The target is the competence protein ComEA helix-hairpin-helix repeat protein from Alteromonadaceae.

Target sequence: MKKLKYLILSAALVSGCAFMPAQAAETAPKEVMTQAFEAKLDINKASAEELTALPGVGMKKAAEIVKFRELNGNFKSVDELVNVKGIGVKMVAKISGLVKV

Starting minibinder sequence: SPEARRRLEEAITVMTFWVRLTTRFIERLIREGPTRRNLRRIRSLYARLAGLIRVLTGLLIRRHNQ

Every structure and binding outcome described here comes from computational prediction rather than measurement.

Q: Binder V14, on helix 1, rests against target A36, F37 and L98. Should we expect V14→W to bind worse than the starting design?

A: Yes, it is predicted to bind worse. It has no reliable placement on the target, perhaps because tryptophan is too bulky here. The start remains our working design.

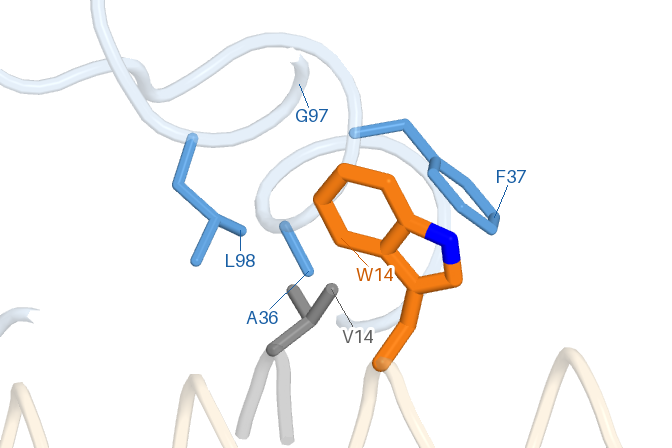
V14→W, with the old side chain gray, the new one orange, and target A36, F37, G97 and L98 blue. Here and below, any dashes link polar atoms that lie close in one sampled model; the text follows the consensus of the predictions, so the two can differ.

Q: Binder R20, on helix 1, hydrogen-bonds to the backbone of target T52 and A53. With R20→P, do we lose predicted affinity?

A: Yes, predicted affinity falls, and the binder's position becomes uncertain. Proline cannot donate those hydrogen bonds and probably distorts the helix too.

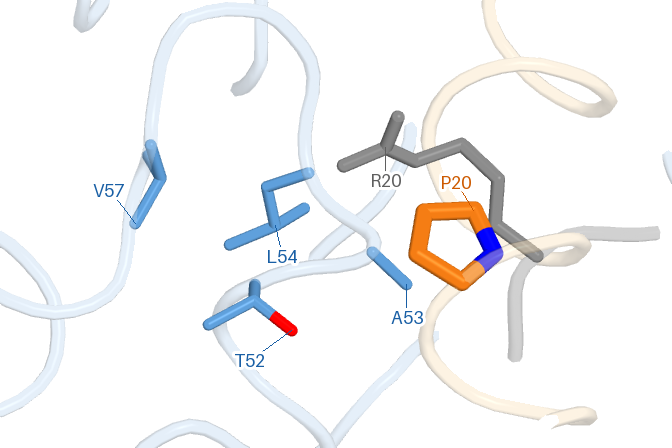
R20→P, laid onto the earlier pose, near target T52, A53, L54 and V57.

Q: Binder V55, on helix 2, nestles against target P29, V32 and M33. True or false: V55→I weakens modelled binding.

A: True, it is modelled to bind less well. No dependable arrangement emerges, but this nonpolar patch may lack room for an extra carbon.

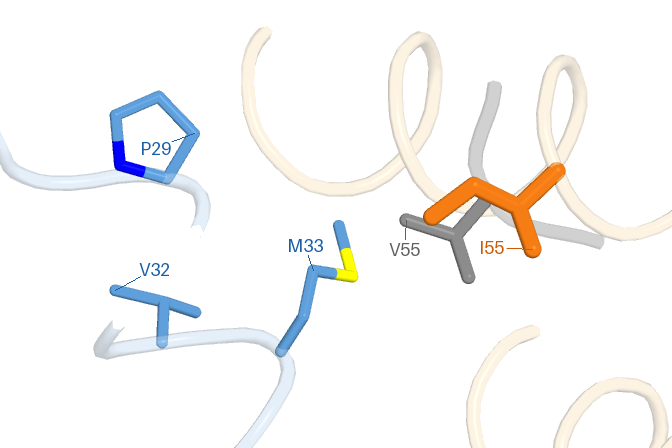
V55→I beside target P29, V32 and M33.

Q: Binder A11, on helix 1, touches target F37. Is predicted binding impaired by A11→I?

A: Yes, it is predicted to be impaired, and the docking is uncertain. Isoleucine branches close to the backbone, a shape that may fit awkwardly against the ring.

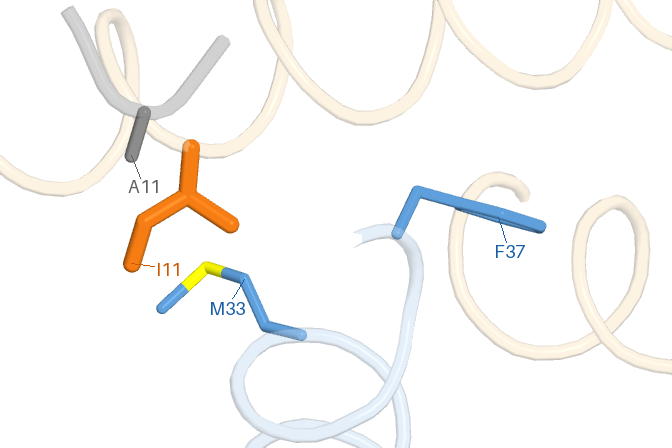
A11→I beside target M33 and F37.

Q: Return to binder V14, against target A36, F37 and L98. Is V14→K expected to make the binder less sticky?

A: Yes, less sticky in the prediction, with no trustworthy fit. Burying a charge among nonpolar residues is probably costly. Together with tryptophan, this suggests a site for something compact and hydrophobic.

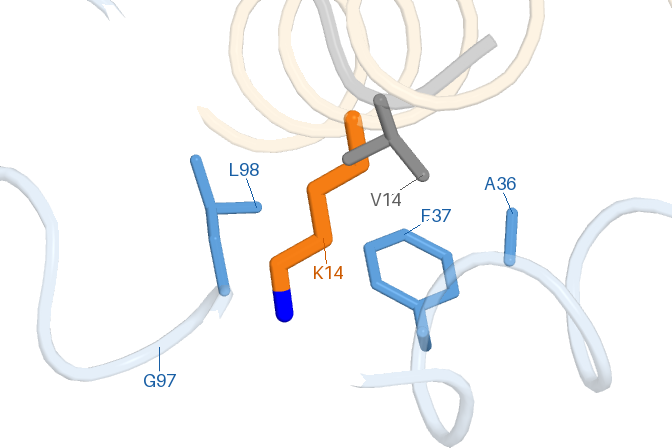
V14→K beside target A36, F37, G97 and L98.

Q: Binder F25, on helix 1, lies against target E50, and binder Y46, on helix 2, against target A12 and L13. Do F25→R and Y46→E together strengthen the predicted hold?

A: Yes, predicted binding is far stronger, and this becomes the working design. R25 forms a salt bridge with target E50, while E46 has no lasting contact. The binder shifts: its L21 reaches target L41, its E10 and A11 leave target F37, and its V14 leaves target L98. Pairing opposite charges plausibly helps, but this trial cannot separate the two mutations.

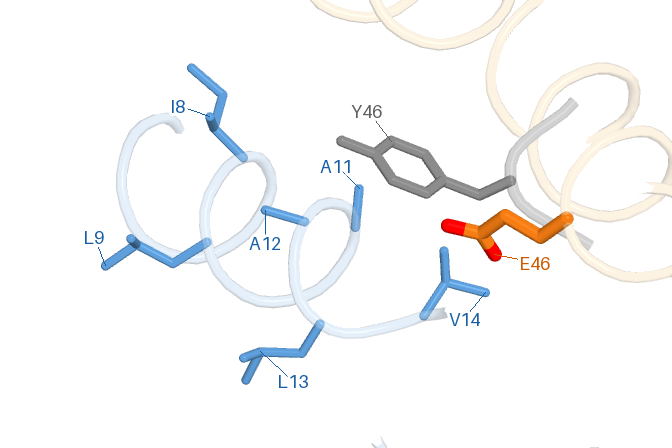
Y46→E near target L9, A12 and L13.

Q: Binder R48, on helix 2, has no regular partner on the target. Should we expect R48→H to bind worse than the working design?

A: No, it is predicted to bind better, and we carry it forward. H48 only grazes target Q35. The binder resettles, returning its A11 to target F37 and bringing its W18 against target K40, so the benefit may be indirect.

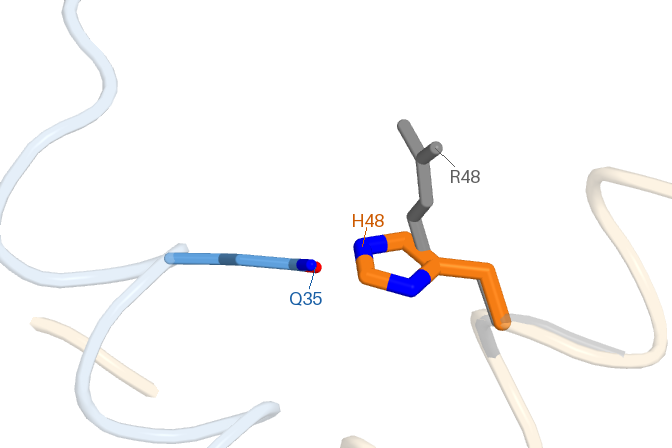
R48→H near target Q35, with the old binder laid onto the new pose.

Q: Binder W18, on helix 1, contacts target A36, A39 and K40 and hydrogen-bonds to the A36 backbone. If we make W18→Q, do we lose computed affinity?

A: No, computed affinity rises, and Q18 joins the working design. It still touches target A36 and now hydrogen-bonds to the backbone of both A36 and A39. The pose moves, parting binder L52 from target V32. Glutamine's flexible amide probably suits this exposed backbone better than a large ring does.

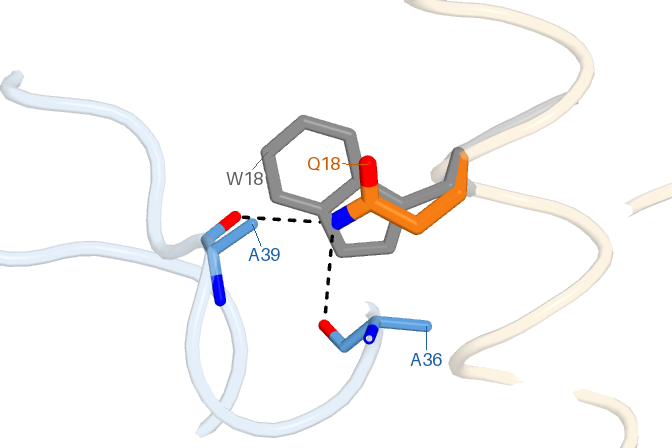
W18→Q beside target A36 and A39, with the old binder laid onto the new pose.

Q: Binder I30, on helix 1, makes no consistent target contact. True or false: I30→R weakens predicted binding.

A: False; it is predicted to bind about as well, and I30 stays. Arginine finds no partner either, which may explain the tie, although binder R24 gains contact with target A53.

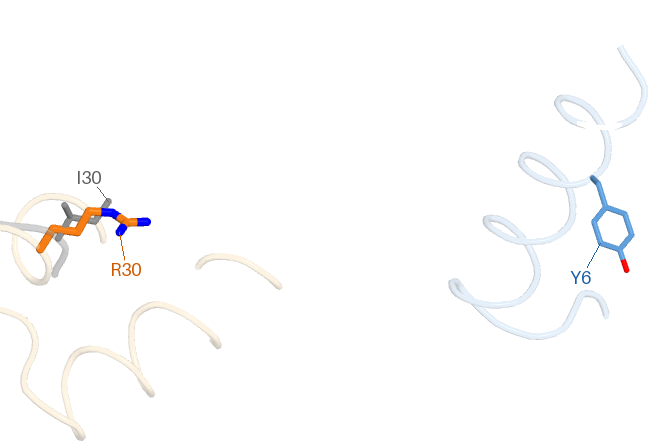
I30→R with target Y6.

Q: Binder I42, on helix 2, also lacks a stable target contact. Is modelled binding impaired by I42→V?

A: No, it is roughly preserved in the model, and we keep I42. Valine is equally unengaged, so the lost carbon probably matters little.

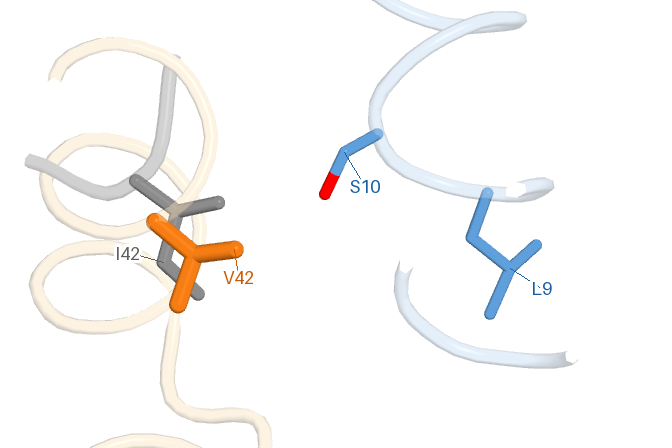
I42→V with target L9 and S10.

Q: Binder G51, on helix 2, just brushes target V32. With G51→W, is the binder predicted to become less sticky?

A: Yes, it is predicted to be less sticky, so G51 stays. W51 merely skims target Q35, and the binder shifts. Its E10 leaves target F37, its M15 leaves target M33, and its Q18 loses the hydrogen bond to target A36. The bulky ring seems to lever helix 1 out of place.

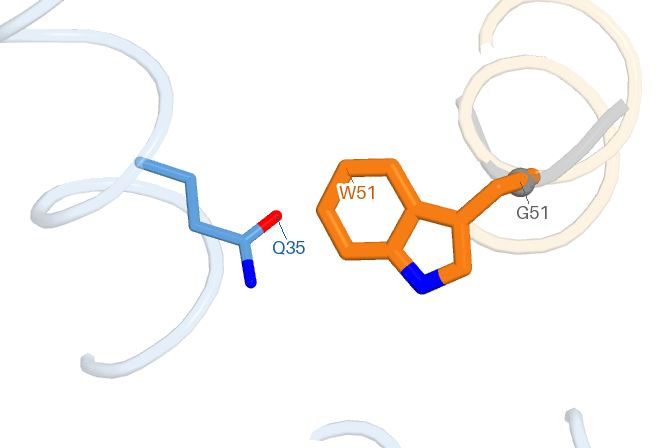
G51→W near target Q35, with the old binder laid onto the new pose.

Q: Binder I30 still sits outside the contact surface. Does I30→L strengthen the computed hold?

A: No, computed binding stays roughly where it was, and the working design is unchanged. Like arginine, leucine does not engage the target, suggesting a tolerant position.

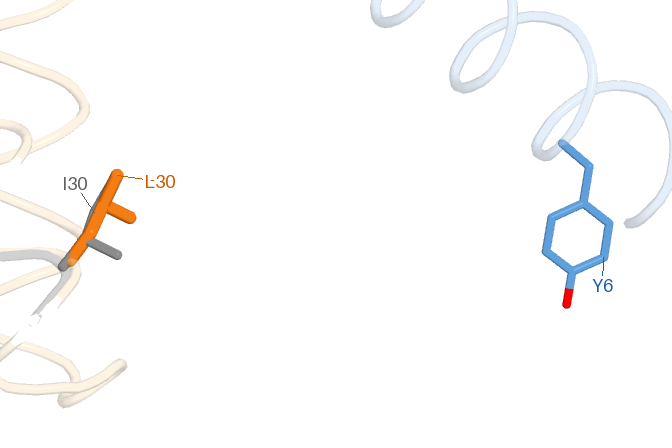
I30→L with target Y6.

Q: Binder A11 touches target F37, while binder L39, on helix 2, has no persistent contact. Should we expect A11→Q with L39→Q to bind worse?

A: No, predicted binding is about the same, and neither is adopted. Q11 lies against target M33 and F37, and Q39 stays free. Size alone thus seems not to explain the isoleucine result: glutamine's flexibility may help, though other binder residues now differ too.

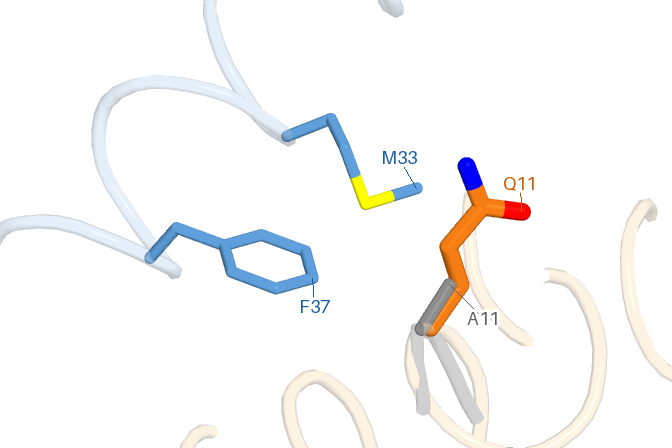
A11→Q beside target M33 and F37.

Q: In the working design, binder E46 lightly brushes target L13. If we make E46→Q, do we lose predicted affinity?

A: No, predicted affinity is about level, and E46 remains. Glutamine makes no lasting contact, and the charge here appears unimportant.

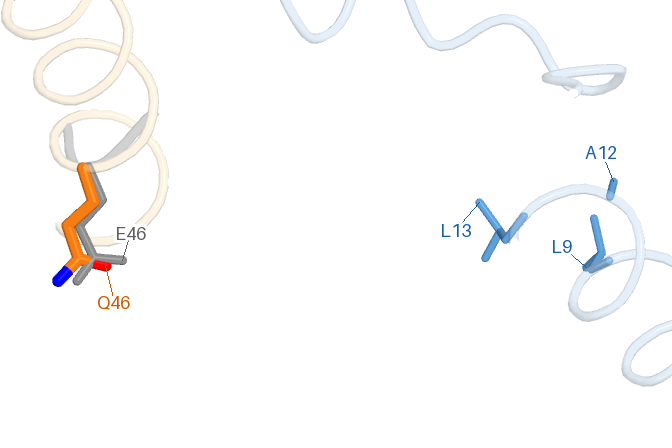
E46→Q near target L9, A12 and L13.

Q: Binder E10, on helix 1, currently leans on target F37. True or false: E10→I weakens modelled binding.

A: False; it is modelled to bind about as well, and E10 stays. Isoleucine also meets target F37, and a shift lets binder R54 form a salt bridge with target E26. The contacts do not explain why this brings no gain.

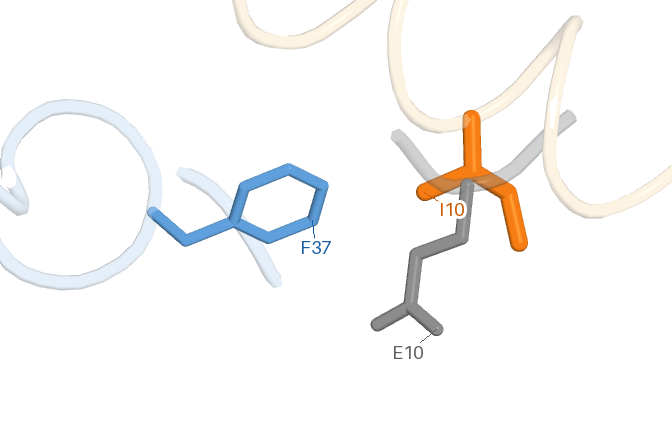
E10→I beside target F37.

Q: On helix 2, binder E46 grazes target L13, and binder H48 now has no stable partner. Is predicted binding impaired by E46→Q with H48→Y?

A: No, it is predicted to be roughly preserved, and the working design stands. Q46 skims target V14 and S15, while Y48 settles against target V32 and Q35. As the pose shifts, binder M15 meets target F37 and binder L52 regains target V32. More contact need not mean better predicted binding.

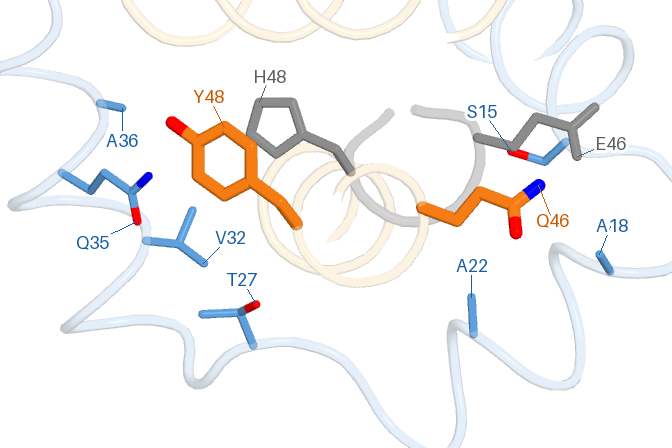
E46→Q and H48→Y with target residues including S15, V32 and Q35.

The best design overall carries W18→Q, F25→R, Y46→E and R48→H. It has a confidently modelled interface and is predicted to bind far better than the start.

Its sequence: SPEARRRLEEAITVMTFQVRLTTRRIERLIREGPTRRNLRRIRSLEAHLAGLIRVLTGLLIRRHNQ

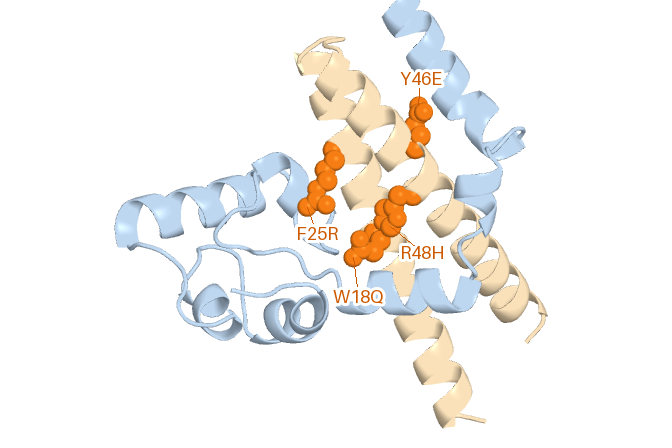
The whole final complex, with the target pale blue, the binder pale orange and the side chains that differ from the start as orange spheres.

What does this target want from a binder? The predictions favor a nonpolar face on helix 1: compact V14 against target A36, F37 and L98, M15 against target M33 and A36, and F17 and L21 around target L41 and A53. On helix 2, they prefer valine to isoleucine at position 55, against target P29, V32 and M33.

Around that face, they favor polar partners. Binder Q18 hydrogen-bonds to the target backbone at A36 and A39, and binder R20 at T52 and A53. Binder R24, R25 and R31 bring positive charge to target E49 and E50, although R25 is tested only alongside Y46→E. Histidine is favored over arginine at binder position 48, while positions 10, 30 and 42 tolerate the mutations tried.

The predictions argue against bulk or positive charge at binder position 14, proline at 20, tryptophan at 51, and isoleucine at 11 or 55.